# Reading a nanobody interface, mutation by mutation

The starting design is a nanobody that lies against its target, a 4Fe-4S ferredoxin-type domain-containing protein from a Nitrospirota bacterium, using both its CDR loops and its framework. All structures and binding effects here are model predictions, so experiments might show something different.

Target sequence: MTRKIMVLPNGACDGCDKCVDACGQALGYGSKDSESYRAAIKIVNSEEGYFPVVCRNCHQAPCVTACMSGCIQPDEDGHVITDYDRCVGCWMCVMSCPFGAIETDPQKHVTVKCNSCLDKSVAPCVAVCEKSVLIQINIDEYTTRLRKNSAIRFINGDREVAQKCDT

Starting nanobody: QVQLVESGGGLVQPGGSLRLSCVDSRSSSSTLKSNWYRQAPGKERELVAALYGDYTPLYADSVKGRFTISRDNAKNTVYLQMRDLKPEDTAVYYCNLLYYDYPHENPWGQGTQVTVSS

Structure prediction before any mutation:
Amino acid sequence: MTRKIMVLPNGACDGCDKCVDACGQALGYGSKDSESYRAAIKIVNSEEGYFPVVCRNCHQAPCVTACMSGCIQPDEDGHVITDYDRCVGCWMCVMSCPFGAIETDPQKHVTVKCNSCLDKSVAPCVAVCEKSVLIQINIDEYTTRLRKNSAIRFINGDREVAQKCDT
Amino acid sequence: QVQLVESGGGLVQPGGSLRLSCVDSRSSSSTLKSNWYRQAPGKERELVAALYGDYTPLYADSVKGRFTISRDNAKNTVYLQMRDLKPEDTAVYYCNLLYYDYPHENPWGQGTQVTVSS
């Protein structure tokens, strides 16, 4: 029943970068004007629009498998967490992530990966996303609500068609 | 045309309580996320509470244990019950909704002023 940071694929992101700024500050990178500033969320600007790329907390995570030093590990709640005291800066997790959600910090010689902000009630990137493209949910709860909402739309659609026909 | 109307703000002494209301013109079945934000003078707007569907609340650390978000589906109304109010809670409070069916309809209310002062 673990809550994870998810990206709604609804096209509502406008590229404001508030989530990037909040993430880097939460990771301790200070001023966003610094060349050393890093964040674990990146906004991709494409012809199809903007999309925030962030760690998916994969169940069978390639980055965990790739990490031989023990820095990247799953926790008991299904998050993929980091212990940077163990990071040796080999970048295999960066190369192994199929989403490109892990960045290098060559000055600190460690990776930059989402830590799920488990010390906070609401992840800062979720809190600042006023378009609610980034949300913090339990997947089972979310899909249960989607099923209910979908069924109501079908019922209402039938009623709307019937009303138009009567008039 | 979604239209959100907040109410329930006012002047209250520290330790007091207020209940904010936000009337939602859409059916509750279409709402993915209901939010309360606040903006104090000279500060950026910040998330106070969020309710995912009917049952899964999130709270900012500064209000956890004092504020409760809820929804009355029969009245299409989202509430923010605020208890043990502090001067730092002084702000304009905004309601904001996200819908399953219309993800680009992310409406905001005009806000309601909450002032906590002796």
């Amino acid at each position: 029943m673990t809550r994870k940071i998810m990206v709604l694929p609804n096209g509502a992101c406008d590229g404001c970068d508030k989530c990037v700024d909040a993430c880097g500050q939460a990771l301790g990178y200070g001023s966003k004007d610094s060349e050393s500033y890093r964040a674990a969320i990146k906004i991709v600007n494409s012809e199809e629009g903007y999309f925030p790329v962030v760690c998916r907390n994969c169940h069978q995570a390639p980055c965990v498998t790739a990490c031989m030093s023990g820095c990247i590990q799953p926790d008991e709640d299904g998050h993929v967490i980091t212990d940077y005291d163990r990071c040796v800066g080999c970048w295999m997790c960066v190369m192994s992530c199929p989403f490109g959600a892990i960045e290098t910090d060559p000055q600190k010689h460690v990776t930059v990966k989402c830590n799920s902000c488990l010390d906070k009630s609401v992840a800062p990137c979720v809190a600042v996303c006023e378009k609610s493209v980034l949300i913090q949910i339990n997947i089972d709860e979310y899909t249960t609500r989607l099923r209910k909402n979908s069924a109501i739309r079908f019922i209402n659609g039938d009623r709307e068609v019937a009303q138009k026909c009567d008039t | 045309q979604v239209q959100l109307v907040e109410s329930g703000g006012g002047l209250v002494q520290p330790g007091g309580s207020l209940r904010l209301s936000c009337v939602d013109s859409r059916s509750s079945s279409s709402t993915l996320k209901s939010n309360w934000y606040r903006q104090a003078p000279g500060k950026e707007r910040e998330l106070v509470a969020a309710l995912y569907g009917d049952y899964t609340p999130l709270y900012a650390d500064s209000v956890k244990g004092r504020f409760t978000i809820s929804r009355d589906n029969a009245k299409n109304t989202v509430y923010l019950q605020m208890r043990d109010l502090k001067p730092e809670d002084t702000a304009v409070y905004y309601c904001n909704l996200l819908y399953y069916d219309y993800p680009h309809e992310n409406p905001w209310g005009q806000g309601t002023q909450v002032t906590v002062s002796s």

Numbering is sequential along each chain, and mutations always belong to the nanobody. Its CDR2 meets the target's strand at Ile135 to Ile137 and helix at Glu141 to Arg145, while CDR1 and CDR3 reach toward target Ile152 and Arg153. Framework residues Tyr37, Arg45 and Trp108 gather around target Glu130. This design is the first running best.

## 1. L32M, D54N and N106P

Leu32 packs against target Leu8 and Tyr142, Asp54 forms a salt bridge with target Arg145, and Asn106 grazes target Glu130 and Lys131. What follows from L32M, D54N and N106P?

The candidate is expected to be a weaker binder than the running best, and it has no reliable pose. Neutralizing Asp54 may cost its salt bridge, though any of the three could be responsible.

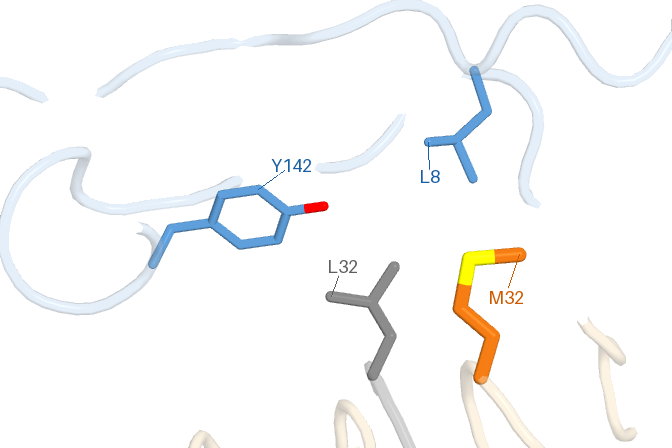
L32M beside target Leu8 and Tyr142, with the old side chain gray, the new one orange and target residues blue. Here and below, any dashes link polar atoms that lie close in one sampled model; the text goes by what most predictions agree on, which may be fewer bonds.

## 2. D101P and N106S

In CDR3, Asp101 forms a salt bridge with target Arg153, while Asn106 lies at the interface's edge. How does D101P with N106S compare?

Weaker binding is expected, and the placement is uncertain. Proline removes the charge and restricts the backbone, either of which might unsettle the loop.

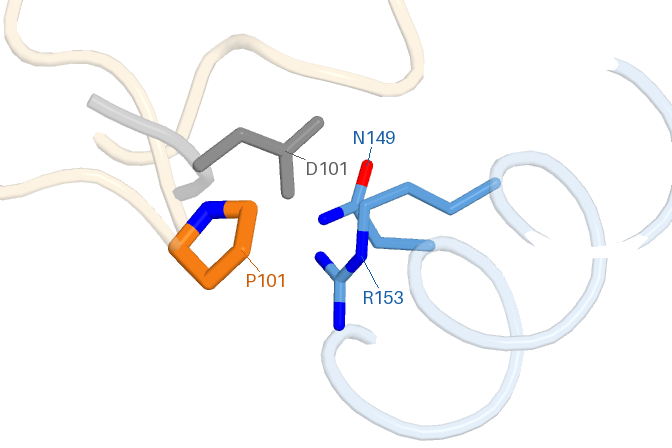
D101P near target Asn149 and Arg153, with the candidate overlaid on the earlier pose.

## 3. S29K, Y52F and P103F

Ser29 touches target Ile152, and Pro103 brushes target Asn10 and Ala12. Tyr52 rests on target Ile135 and Ile137 and hydrogen-bonds to the Gln136 backbone. What do S29K, Y52F and P103F do?

They give what is expected to be a much weaker binder, without a trustworthy pose. Phenylalanine lacks tyrosine's hydroxyl, but the two larger side chains elsewhere could matter as much.

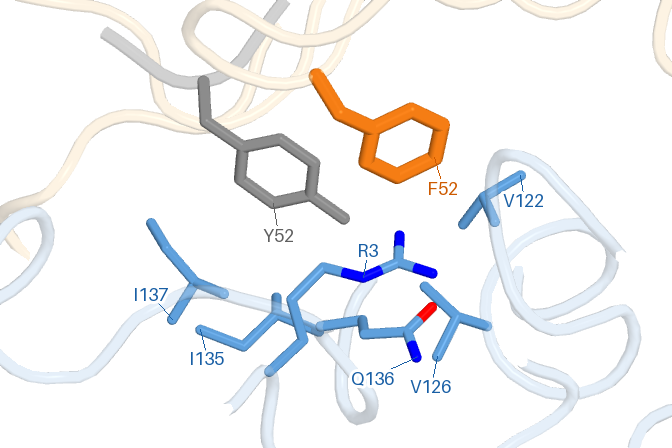
Y52F among target residues including Ile135, Gln136 and Ile137.

## 4. K33N, T56H and L58Y

Lys33 hydrogen-bonds to target Ser132 and Thr56 to target Glu141, while Thr56 and Leu58 both contact target Arg3. How do K33N, T56H and L58Y fare?

Expected binding is far weaker, and no dependable pose emerges. A shorter residue at 33 may miss its partner, and the new rings may crowd CDR2.

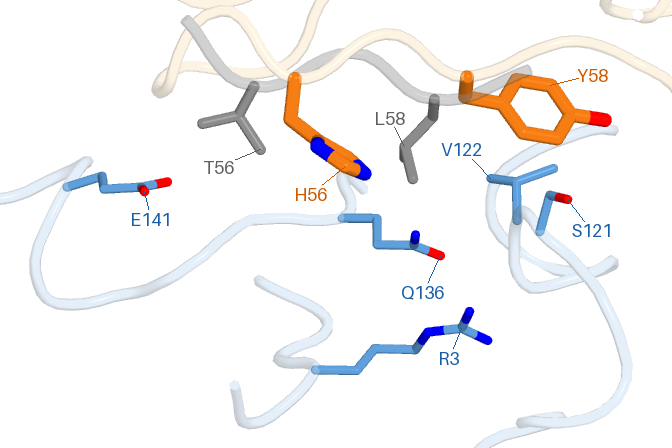
L58Y and T56H near target Arg3, Gln136 and Glu141.

## 5. Y52K, Y55L and Y59W

Tyr52 covers the target's strand isoleucines, Tyr55 packs against and hydrogen-bonds to target Glu141, and Tyr59 skims target Ser121 and Val122. What happens with Y52K, Y55L and Y59W?

This candidate is expected to be a much weaker binder, with unresolved placement. Putting a charge against the isoleucines is a plausible cause, although it is not tested alone.

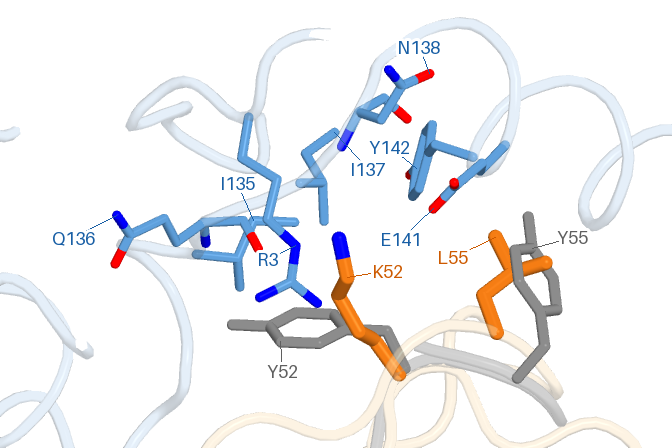
Y52K and Y55L near target Ile135, Ile137 and Glu141, with the candidate overlaid on the earlier pose.

## 6. D54F

Asp54 pairs its negative charge with Arg145 on the target helix. What does D54F do by itself?

A far weaker binder is expected, with no convincing pose. Here the loss belongs to one mutation: a bulky, nonpolar ring probably cannot replace a small acid beside a positive charge.

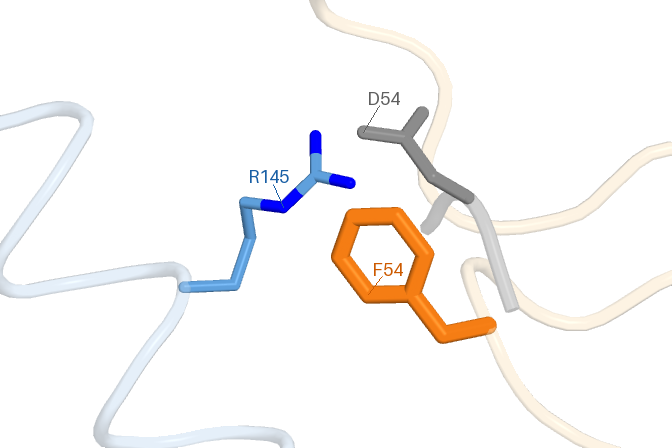
D54F beside target Arg145.

## 7. S30R and Y59F

Ser30 makes only glancing contact with target Arg145 and Asn149, as does Tyr59 with target Ser121 and Val122. What is the effect of S30R and Y59F?

The pair is expected to weaken binding and leaves the pose uncertain. The added arginine may be repelled by the target's nearby Arg145 and Lys148.

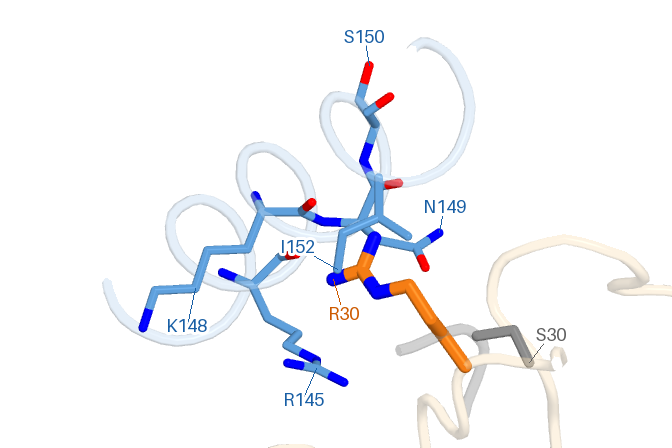
S30R near target Arg145, Lys148 and Asn149, with the candidate overlaid on the earlier pose.

## 8. Y55A, T56L and Y100L

Tyr55 and Thr56 engage target Glu141, and Tyr100 lies against target Tyr142, Arg145 and Leu146. How do Y55A, T56L and Y100L compare?

Together they make an expected weaker binder that cannot be placed reliably. Alanine offers little packing surface and leucine lacks threonine's hydroxyl, so the CDR2 mutations may explain the loss.

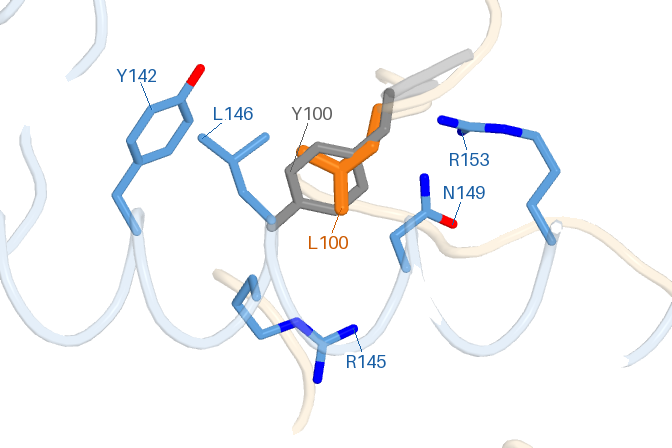
Y100L near target Tyr142, Arg145 and Leu146.

## 9. L98F

Leu98 in CDR3 sits against Ser132 in a target loop. What comes of L98F?

It is expected to be a weaker binder, again without a secure pose. Both residues are hydrophobic, which suggests that the ring's size or shape fits poorly.

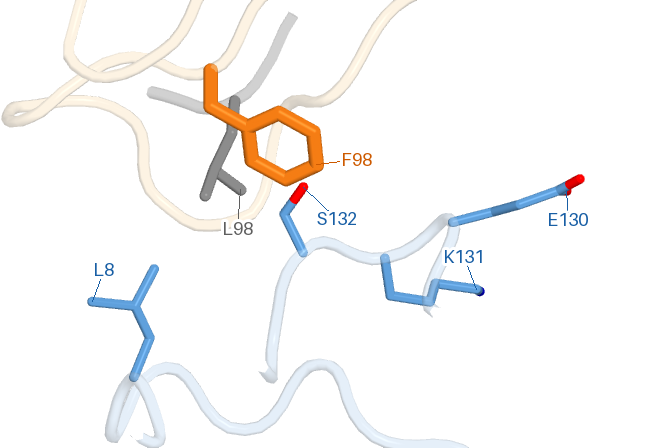
L98F near target Leu8, Glu130, Lys131 and Ser132.

## 10. L58D

Leu58 in CDR2 leans on target Arg3. How does L58D fare?

This candidate is expected to be a much stronger binder and becomes the running best. Asp58 forms a salt bridge with target Arg3 and touches target Val122, so charge pairing probably helps. Elsewhere, Tyr37 gains a hydrogen bond to the target's Ala127 backbone and Asn106 meets target Lys131. Lys33 loses its hydrogen bond to target Ser132, and Tyr55 its bond to the target's Glu141 backbone.

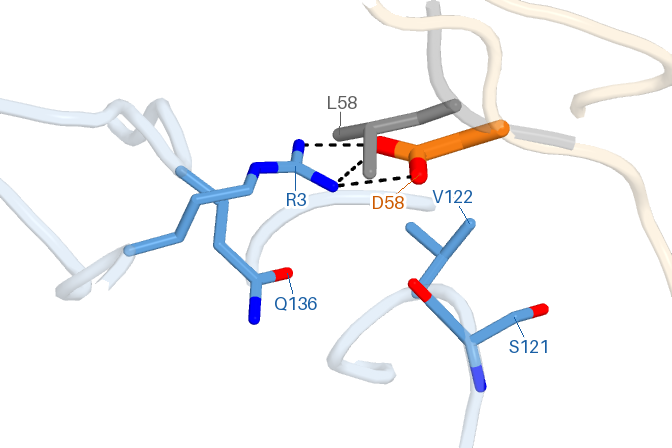
L58D near target Arg3, Ser121, Val122 and Gln136.

## 11. D58L and Y100E

Asp58 now pairs with target Arg3, and Tyr100 still lies along the target helix. What results from D58L with Y100E?

A stronger binder is expected, and it takes over as the running best. The restored Leu58 packs against target Gln136, while Glu100 has no lasting contact. Lys33 gains target Ile135, Tyr55 gains target Ile137, and Asn35 hydrogen-bonds to target Ser132. Leu32 leaves target Tyr142, and Tyr52 loses its bond to the target's Gln136 backbone.

Only Y100E now separates this design from the start, so it accounts for the gain over that design. Its own contacts do not explain why, though removing the ring may let the nanobody settle differently.

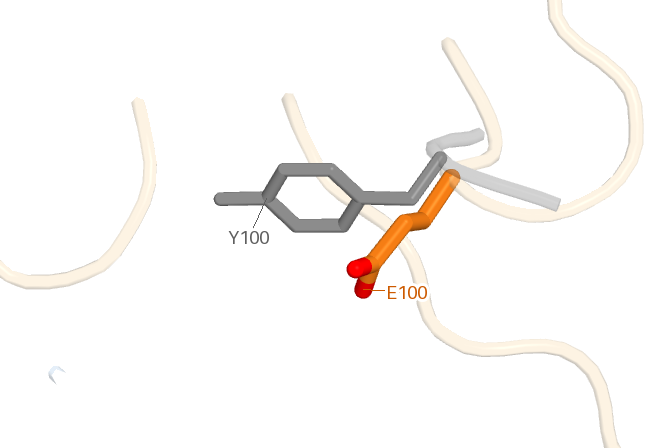
Y100E, with the old binder overlaid on the new pose and no target residue close enough to draw.

## 12. Y52W and L58W

Tyr52 now contacts target Met6, Ile135 and Ile137, and Leu58 contacts target Gln136. What do Y52W and L58W do?

Binding is expected to be far weaker, and no reliable pose is found. Two tryptophans may be too bulky against this strand.

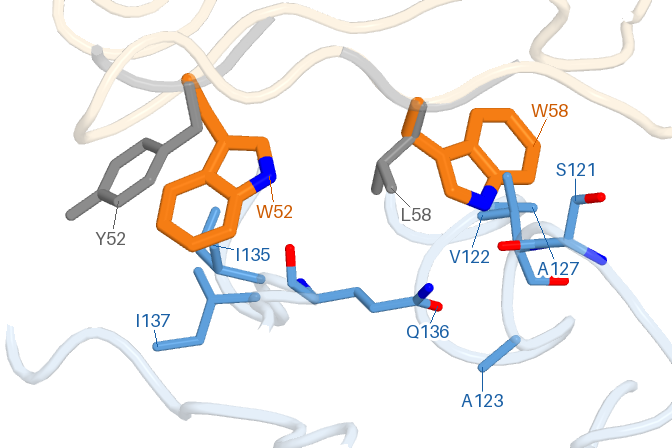
Y52W and L58W near target Ile135, Gln136 and Ile137, with the candidate overlaid on the earlier pose.

## 13. Y52T, Y59P and H104N

Tyr52 covers the target strand and Tyr59 grazes target Ser121 and Val122. His104 touches target Gly11 and hydrogen-bonds to the Asn10 backbone. How do Y52T, Y59P and H104N compare?

The result is expected to be a much weaker binder. Thr52 contacts target Arg3 instead of the strand, while Pro59 only skims target Ser121 and Asn104 target Asn10. Despite some new contacts, Tyr55 loses target Ile137 and Glu141, and Asp54 ends up near the like-charged Glu141. CDR2 appears to slip, perhaps for want of Tyr52's ring.

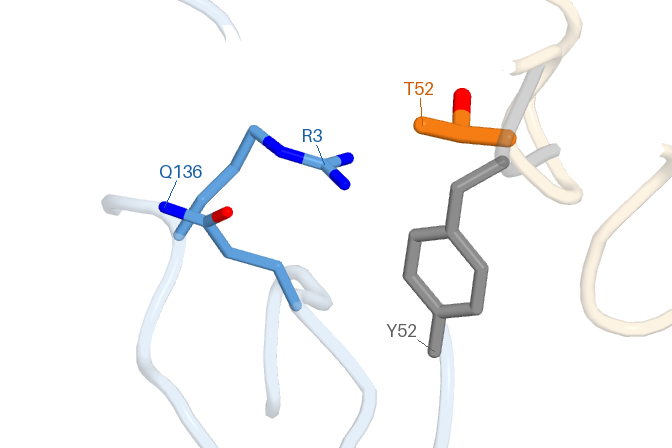
Y52T near target Arg3 and Gln136, with the old binder overlaid on the new pose.

## 14. E105D

Glu105 in CDR3 has no consistent contact with the target. What is the effect of E105D?

Expected binding is about the same, so the running best stays. Asp105 also stays clear of the target and keeps the same charge, which probably explains the tie.

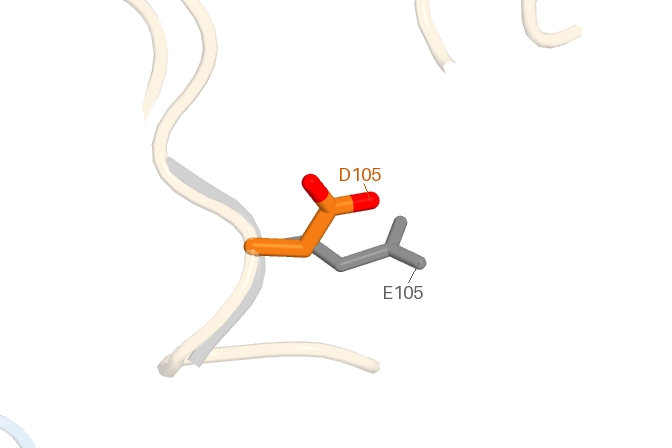
E105D, with no target residue close enough to draw.

## 15. D54E, T56K and N106L

Asp54 holds target Arg145 through a salt bridge and a backbone hydrogen bond, Thr56 hydrogen-bonds to target Glu141, and Asn106 touches target Lys131. What follows from D54E, T56K and N106L?

A far weaker binder is expected, with an uncertain pose. The charges at 54 and 56 look complementary to the target's, but the longer side chains may spoil the close fit.

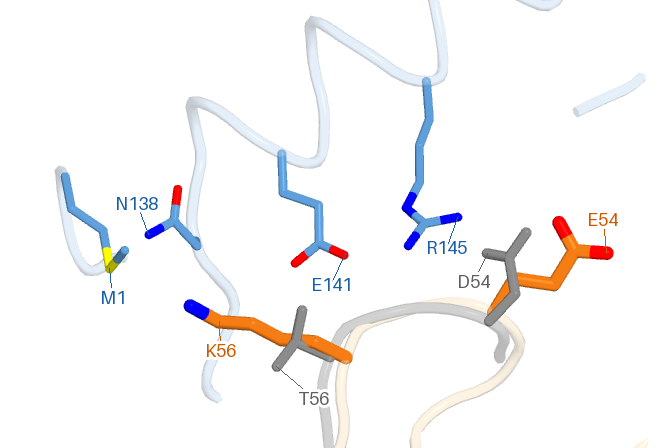
D54E and T56K near target Glu141 and Arg145, with the candidate overlaid on the earlier pose.

## 16. Y55L, Y102T and E105D

Tyr55 sits against target Ile137, Glu141, Tyr142 and Arg145, while Tyr102 and Glu105 make no steady contact. How do Y55L, Y102T and E105D fare?

This candidate is expected to be a stronger binder and becomes the running best. Leu55 keeps the same neighbors, and Thr102 and Asp105 remain free of lasting contacts. Leu47 loses target Val122, and Tyr52 loses target Ile137.

E105D alone made little difference, which points toward Y55L or Y102T, but the contacts do not explain the gain. Y55L also appeared in candidate 5, so its companions or the earlier background probably caused that loss.

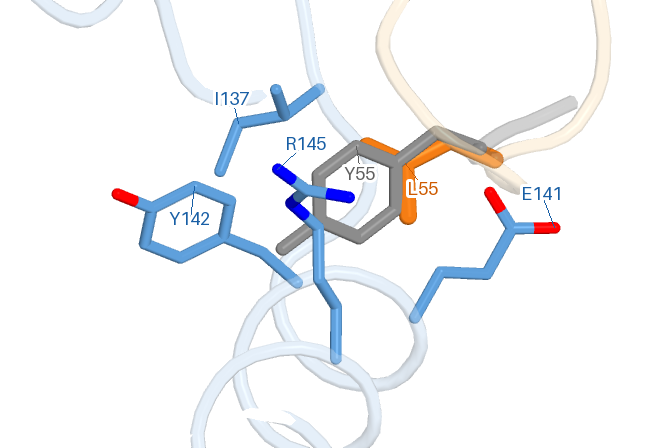
Y55L among target Ile137, Glu141, Tyr142 and Arg145.

## What this target wants

The best design overall is candidate 16, carrying Y55L, Y100E, Y102T and E105D. It is expected to be a much stronger binder than the start, and its interface is predicted with confidence.

Final nanobody: QVQLVESGGGLVQPGGSLRLSCVDSRSSSSTLKSNWYRQAPGKERELVAALYGDLTPLYADSVKGRFTISRDNAKNTVYLQMRDLKPEDTAVYYCNLLYEDTPHDNPWGQGTQVTVSS

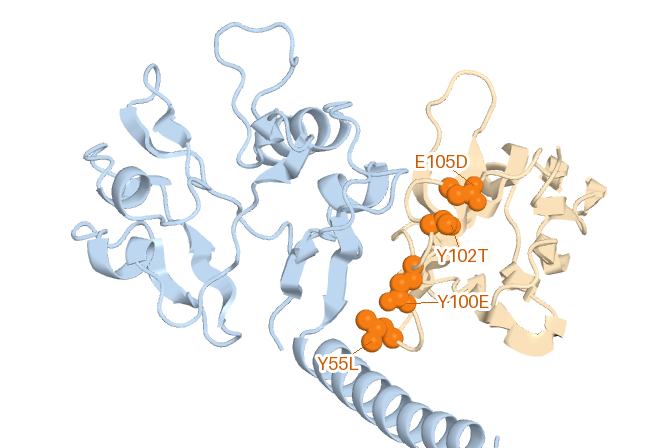
The final complex, with the target pale blue, the binder pale orange and side chains that differ from the start as orange spheres.

The predictions favor a closely fitted CDR2. Tyr52 packs against target Ile135, Tyr142 and Arg145, and Leu55 supplies hydrophobic surface between strand and helix. A small acid suits position 54, where Asp54 finally pairs with target Lys148, and Thr56 offers a compact hydrogen-bonding partner for target Glu141. Position 58 accepts leucine against target Gln136 or, in the starting background, aspartate against target Arg3.

The framework supplies another anchor, with Tyr37, Arg45 and Trp108 around target Glu130, Leu47 on target Ala127 and Asp61 bonded to target Ser121. Polar Lys33 and Asn35 hydrogen-bond to target Ser132, which Leu98 packs against. Pro103 and His104 meet the target loop from Asn10 to Ala12, and glutamate is favored over tyrosine at 100 despite making no steady contact.

The clearest thing to avoid is phenylalanine at 54 or 98. Replacing Tyr52 or Thr56, or putting a large ring at 58, also accompanies weaker predicted binding every time, though always alongside other mutations.